Mutating a nanobody against a Streptomyces DUF2004 protein

The target, a DUF2004 domain-containing protein or one domain of it: MLLLGTGDRVQARRLLPRLRRAVEDSAVLQQRAVEAVVHRFSTAPPTEEELTQSHADLLLDTVVVDDEREVVLHLNDSCGEHIMDGYWPAVRFDAQNQVADVTIET

The starting nanobody: QVQLVESGGGLVQAGGSLRLSCAASGITVENFAMAWYRQDPGKQRALVARIKFGDSTTYDDSVKGRFTISRDNAKNTVHLQMNSLKPEDTAVYYCNARPFFSSADYWGQGTQVTVSS

Backbone model:
């Protein structure tokens, strides 16, 4: 799913270029997002098994652009024996597609 | 390397209390689902208590109101306060760590709890 974080037509036009770039870069962003979640919520460093399993289990659900420079990827925890019912990770990227924040959403 | 080290087990009379501790290294207990399991001879390990993201807790029905799981993030430890102990609480107790978004498990070596009548 692709979302703009505004109902205003003028603001939506300002956000579209960032959304377009995020879609074009989505494979890299998804890989970085999964790795950021694993690094935040697993061993330091993560094991190879944890990384492989997390890439299989954490799937990109929604791309949200609510700022001209940043993008947020929401991941779906639907493919494994996860214990986080009703919660999902989200990863915010800066203008250079680097991880700026990892959060847990409800 | 993940290491979970249990302590605080031992022999106690029925009606008594014990406090189990799990010291973790290689993980941050705040970022994992932490749990205590018990194992009876010849049986599979059974969940006793779990503390999850945001300190949400779950308990086996047999221990509700008697046992309390807690987390000390500053010391990177997890505790099980065991009150009103009964002989049937006798078992080996294991600390368990599970990442929030992975099914990988990490286990301690266990601590014996023995409750005499």

The site comprised the target's helical Val37, Val38, Arg40 and Phe41, strand residues Trp88, Pro89 and Ile104, and loop residues Ser42, Thr43, His82, Ile83, Met84 and Tyr87. The binder approached it through its three variable loops, CDR1 to CDR3. Numbering runs sequentially along each chain, without an antibody scheme. All structures and binding effects here were computed, not measured.

Step 1. Engineered into the starting binder, lysine 52 to aspartate, proline 99 to alanine, phenylalanine 100 to tyrosine and serine 102 to asparagine tightened predicted binding. In CDR2, Asp52 hydrogen-bonded to target Tyr87, whereas lysine had only grazed Ile83. In CDR3, Ala99 remained marginal, while Tyr100 traded packing on target Phe41 for Tyr87 and Ile104 and formed a backbone hydrogen bond with Met84. Asn102 bonded to target Glu50 and, backbone to backbone, to His82. These bonds plausibly steadied the loops, and all four mutations were kept.

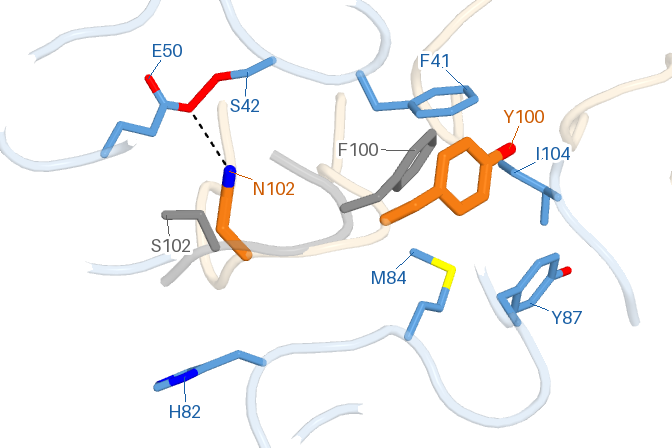
Tyr100 and Asn102 near target Glu50, His82, Met84 and Tyr87, with old side chains gray, new ones orange and target residues blue. Here and below, any dashes link polar atoms that lie close in one sampled model; some don't hold up in repeat predictions, and the text doesn't count them.

Step 2. When the binder took on phenylalanine 32 to tyrosine and tyrosine 100 to alanine, its expected engagement was severely impaired, with no reliable placement on the target. Phe32 in CDR1 had rested on target Phe41 and Ser42. Alanine probably could not replace the packing of the Tyr100 ring.

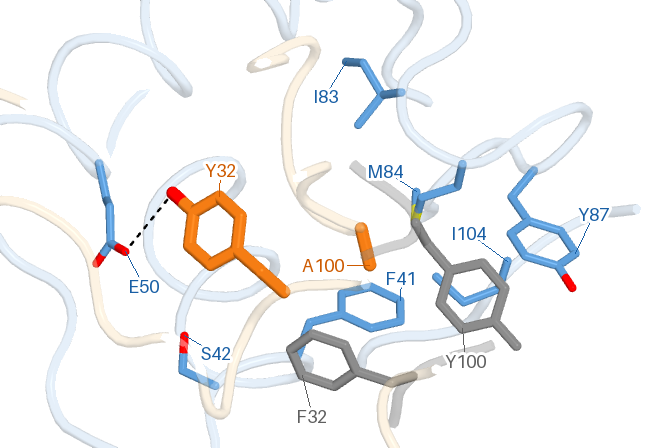
Ala100 and Tyr32 near target Phe41, Ser42, Met84 and Tyr87.

Step 3. Computed against the best design so far, tyrosine 100 to serine with asparagine 102 to aspartate was strongly negative for binding. No dependable complex emerged. Serine offered a hydroxyl without a ring, and aspartate may have repelled target Glu50, the former partner of Asn102.

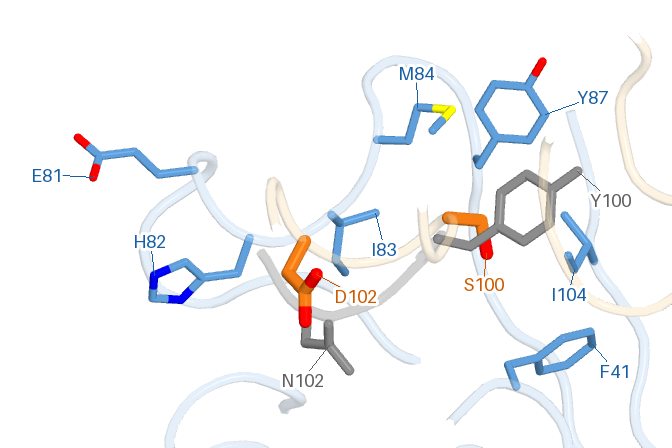
Ser100 and Asp102, overlaid on the earlier pose, near target His82, Met84 and Tyr87.

Step 4. Glycine 26 to glutamine, aspartate 52 to leucine, tyrosine 100 to phenylalanine and phenylalanine 101 to tyrosine were tried; modelled binding dropped sharply, leaving the pose uncertain. Leucine could not reproduce the hydrogen bond to target Tyr87. Tyr101 also brought a hydroxyl to a position surrounded by hydrophobic target residues, including Val37, Phe41 and Trp88. Either could have contributed.

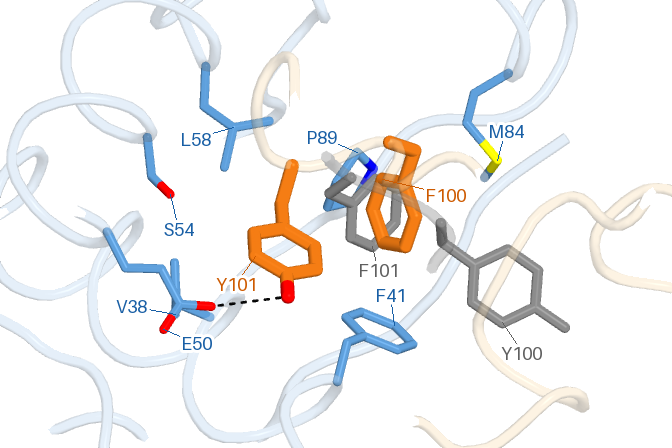
Tyr101 and Phe100 near target Val38, Phe41, Leu58 and Met84.

Step 5. As a result of arginine 98 to glycine and tyrosine 100 to serine, predicted affinity decreased greatly, and no convincing pose was found. Both original CDR3 side chains had lain against target Met84, so shrinking them probably uncovered it.

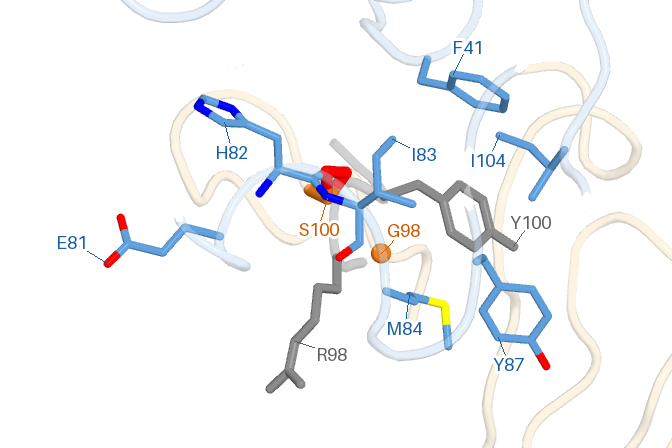
Ser100 and Gly98 near target Ile83, Met84 and Tyr87.

Step 6. Introduced into the best design so far, tyrosine 100 to phenylalanine and asparagine 102 to aspartate loosened predicted binding. The pose was again uncertain, but the loss was smaller than in step 3, which differed only by having serine at 100. This suggested that the aromatic ring itself mattered.

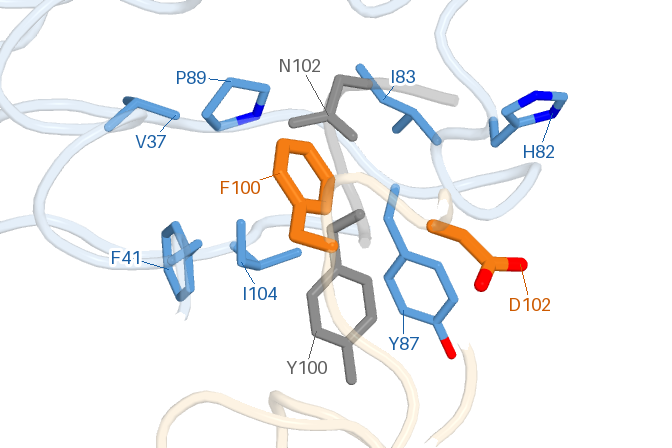
Phe100 and Asp102 near target Phe41, His82, Tyr87 and Ile104.

Step 7. With asparagine 31 to aspartate and phenylalanine 101 to leucine, the binder's expected engagement was preserved. Asp31 exchanged hydrogen bonds to target Arg40 for a salt bridge. Leu101 kept target Phe41 but left the region around Trp88 and Pro89 for Val38, Ser42 and His82. With no net gain, the pair was set aside.

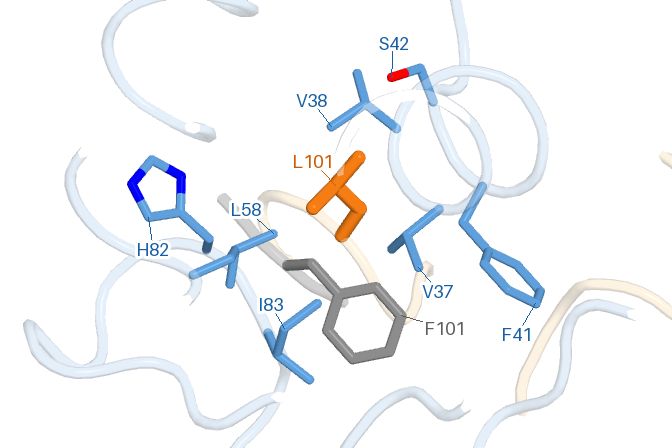
Leu101 near target Val38, Phe41, Ser42 and His82.

Step 8. The computed outcome of valine 29 to isoleucine with tyrosine 100 to alanine was strongly negative, with no trustworthy pose. Val29 had made no lasting target contact, so the missing ring at 100 was the likelier cause.

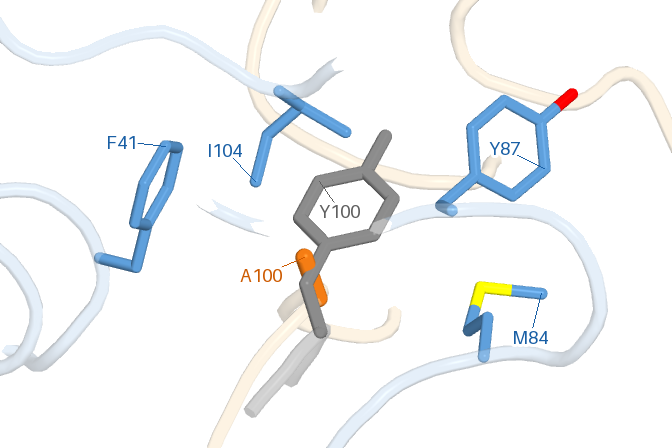
Ala100 near target Phe41, Met84, Tyr87 and Ile104.

Step 9. On trying aspartate 52 to lysine, tyrosine 100 to glycine, asparagine 102 to serine and alanine 104 to arginine, modelled binding fell steeply and the placement became unclear. Binder Ala104 had lain off the interface, but the other mutations removed side chains that had engaged target Tyr87, Met84 and Glu50.

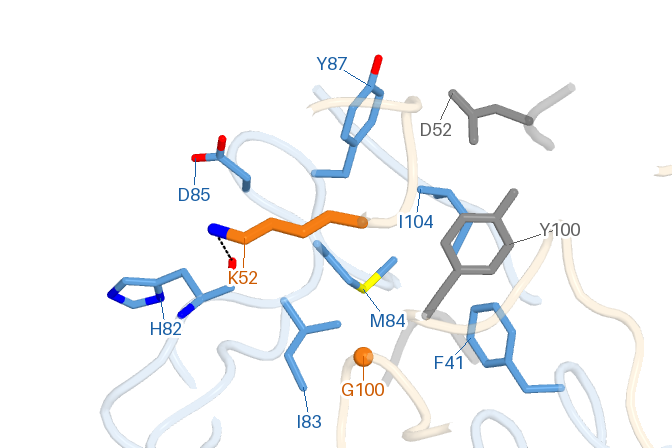
Gly100 and Lys52 near target Met84, Asp85 and Tyr87.

Step 10. Following asparagine 31 to valine and tyrosine 100 to lysine, predicted affinity decreased heavily, without a credible complex. Valine lacked the amide suited to bonding with target Arg40, and charged, flexible lysine was probably a poor substitute for a ring on a hydrophobic patch.

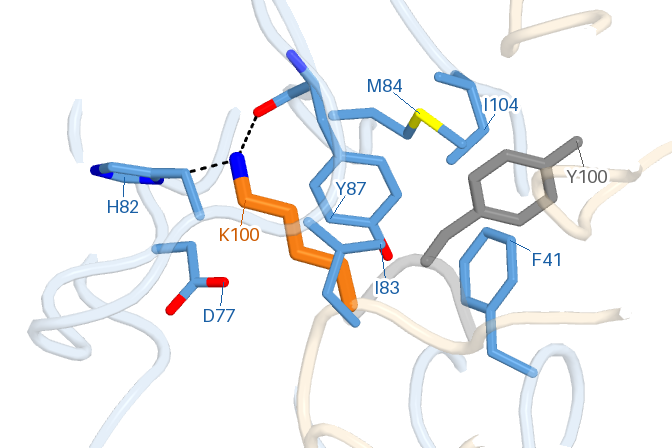
Lys100 near target Phe41, Met84, Tyr87 and Ile104.

Step 11. Built into the best design so far, arginine 98 to glutamate and phenylalanine 101 to leucine tightened predicted binding. Glu98 still touched target Met84, and Leu101 settled on Val38, Phe41 and Ser42, as in step 7. Binder Arg50 gained a hydrogen bond to target Tyr87, while Asn102 lost its bond to Glu50. The charge reversal may have helped position Arg50, though neither mutation was tested alone. Both were carried forward.

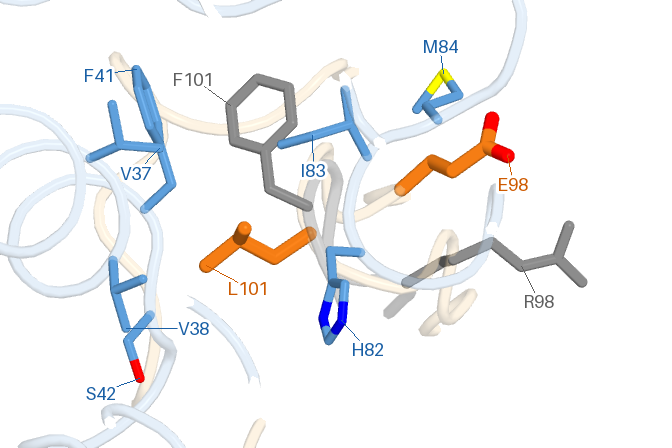
Leu101 and Glu98 near target Val38, Phe41, Ser42 and Met84.

Step 12. Once the binder took on isoleucine 27 to leucine, phenylalanine 53 to glycine, alanine 99 to lysine and leucine 101 to lysine, its expected engagement was badly impaired and its pose unresolved. Glycine removed a CDR2 ring that had covered target Arg40, Phe41, Thr103 and Ile104. Lys101 likely suited nonpolar Val38 and Phe41 poorly.

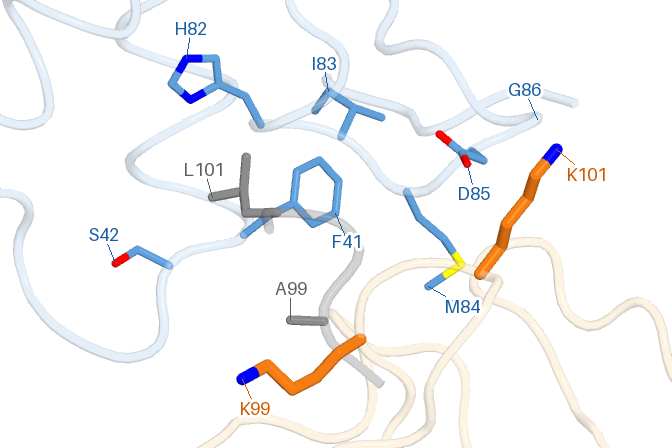
Lys101 and Lys99, overlaid on the earlier pose, near target Phe41, His82 and Met84.

Step 13. Computed together, glycine 26 to glutamate, aspartate 52 to glycine, phenylalanine 53 to leucine and leucine 101 to aspartate were strongly negative for binding. No firm pose resulted. Gly52 had no side chain for target Tyr87, and burying Asp101 against Val38 and Phe41 would probably have been costly.

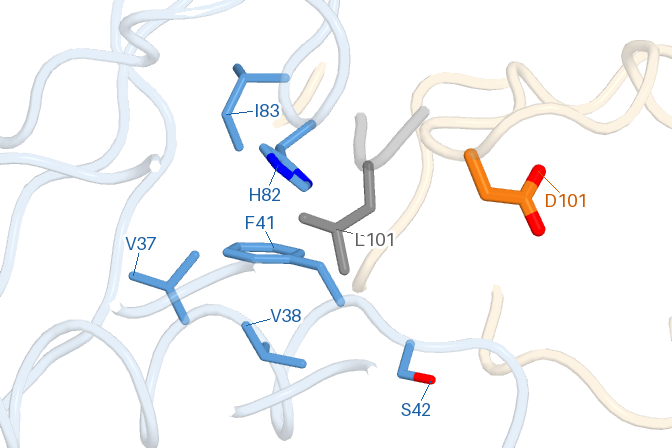
Asp101, overlaid on the earlier pose, near target Val38, Phe41 and Ser42.

Step 14. Glycine 26 to leucine, asparagine 31 to tryptophan, arginine 50 to asparagine and aspartate 52 to asparagine were tried; modelled binding plunged, with no reliable docking. Gly26 had only skimmed target Thr43, but the other residues had hydrogen-bonded to Arg40 or Tyr87. Bulky tryptophan and the uncharged replacements may have disrupted those bonds.

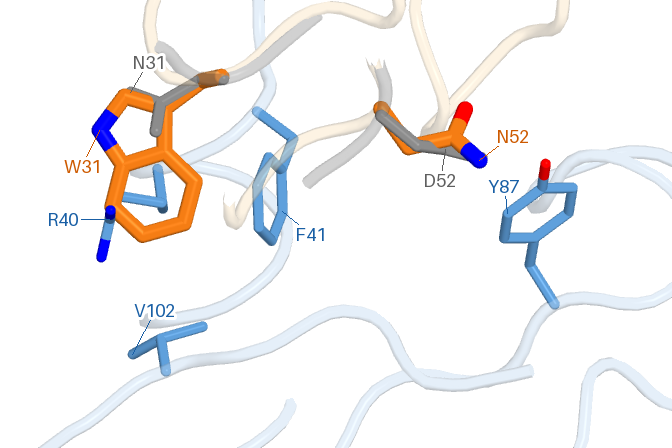
Trp31 and Asn52, overlaid on the earlier pose, near target Arg40, Phe41 and Tyr87.

Step 15. As a result of tyrosine 100 to phenylalanine, leucine 101 to phenylalanine, asparagine 102 to aspartate and serine 103 to glycine, predicted affinity decreased greatly. The backbone bonds to target Met84 and His82 survived. However, Phe100 shifted its packing from Met84 toward Trp88 and Pro89, and both Phe101 and binder Phe53 left target Phe41. Packing remained extensive, so the contacts did not explain the size of the loss.

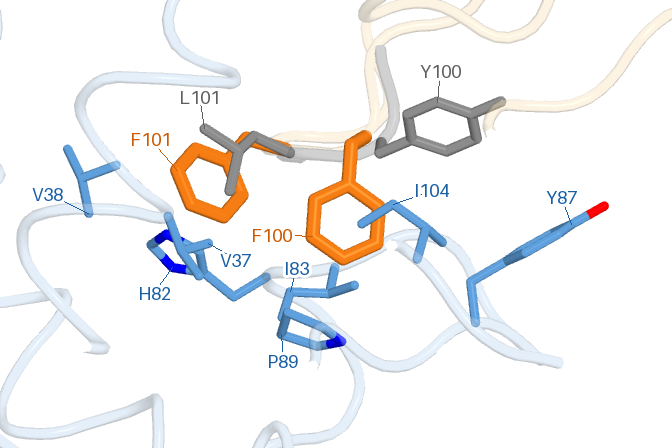
Phe100 and Phe101 near target Val37, Val38, Tyr87 and Pro89.

Step 16. Engineered into CDR1, phenylalanine 32 to valine and alanine 33 to valine greatly loosened predicted binding and left the pose in doubt. Phe32 had rested on target Thr43, while Ala33 had scarcely reached Met84. Losing the ring may have cost contact or altered the loop's shape.

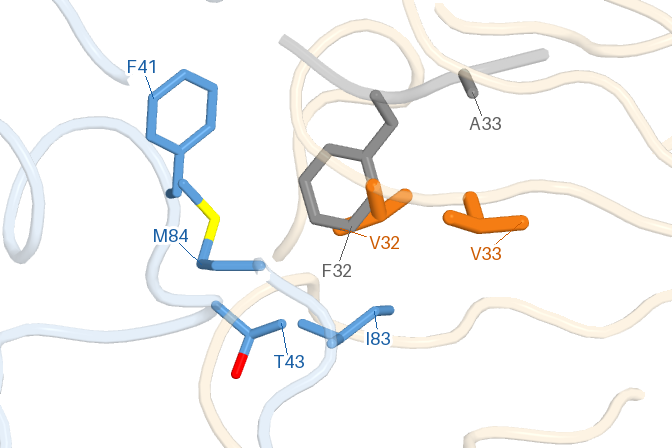
Val32 and Val33 near target Phe41, Thr43 and Met84.

Step 17. When the binder took on alanine 33 to valine and serine 103 to glycine, its expected engagement was enhanced. The larger Val33 reached target Met84, and Gly103 gave up only a glancing contact. Binder Phe53 moved from target Arg40 and Thr103 onto Met84 and Tyr87, and Tyr100 added Ile83. Closer packing around Met84 was a plausible cause, and both mutations were kept. Valine's acceptance here pointed to position 32 as the problem in step 16.

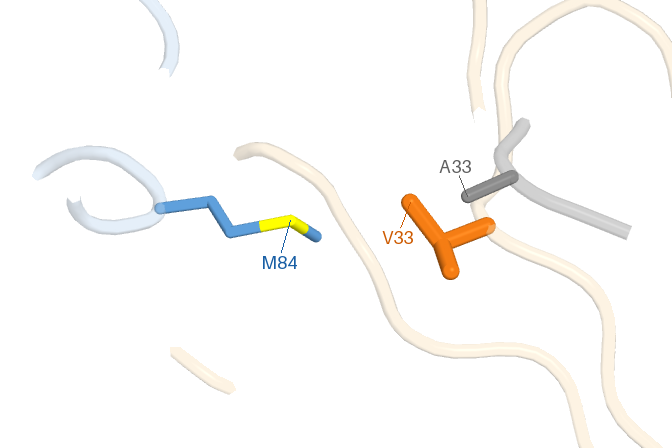
Val33 beside target Met84.

Step 18. Computed against the best design so far, phenylalanine 53 to tyrosine with tyrosine 106 to leucine was strongly negative for binding. Leu106 retained target Thr43, but Tyr53 lost Phe41 and the binder shifted. Its Arg50 bond to target Tyr87 and Tyr100 backbone bond to Met84 disappeared, as did the packing of Glu98. The added hydroxyl may have fitted poorly, although its effect was not isolated.

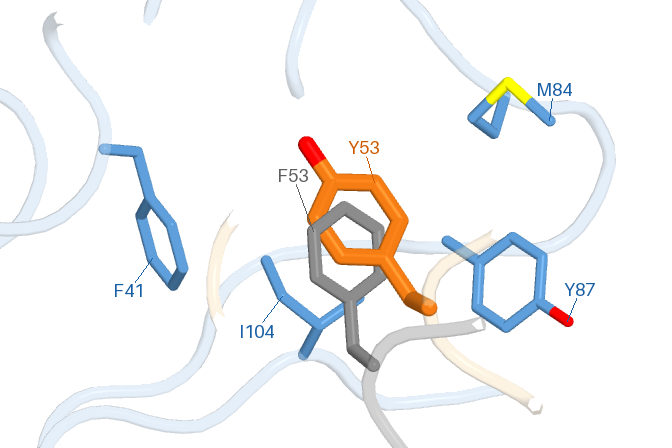
Tyr53 near target Phe41, Met84, Tyr87 and Ile104.

The best design overall came from step 17 and retained the mutations of steps 1 and 11. Its predicted binding far surpassed the start's, though its modelled interface was only moderately certain.

The final sequence: QVQLVESGGGLVQAGGSLRLSCAASGITVENFVMAWYRQDPGKQRALVARIDFGDSTTYDDSVKGRFTISRDNAKNTVHLQMNSLKPEDTAVYYCNAEAYLNGADYWGQGTQVTVSS

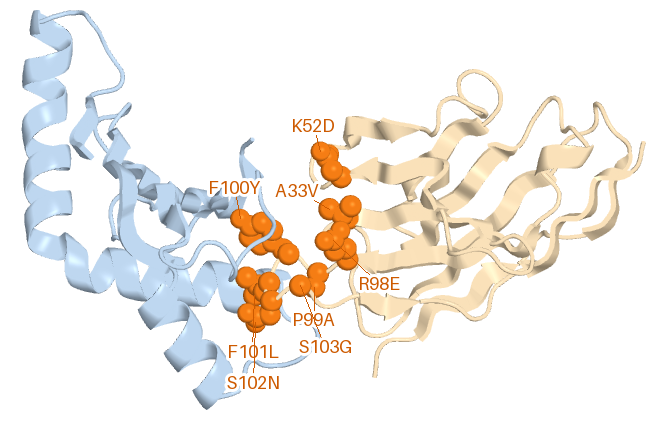
The final complex, with the target pale blue, the binder pale orange and side chains differing from the start as orange spheres.

The predictions favored hydrophobic cover over target Phe41, Met84, Tyr87 and Ile104, supplied by binder Tyr100 and Phe53. Leucine at 101 suited target Val38 and Phe41, valine at 33 reached Met84, and Phe32 and Tyr106 rested on Thr43. Polar contacts bordered this core: binder Asn31 with target Arg40, Arg50 and Asp52 with Tyr87, and the backbones of Tyr100 and Asn102 with Met84 and His82. Glu98, Ala99 and Gly103 accompanied the gains without separate evidence of their worth.

Because mutations were always combined, these preferences remained inferences. The predictions disfavored designs that replaced Tyr100, especially with a small or charged residue, put a charge at 101 or aspartate at 102, changed Phe32 or Phe53, or gave up the Asp52 side chain that bonded to target Tyr87.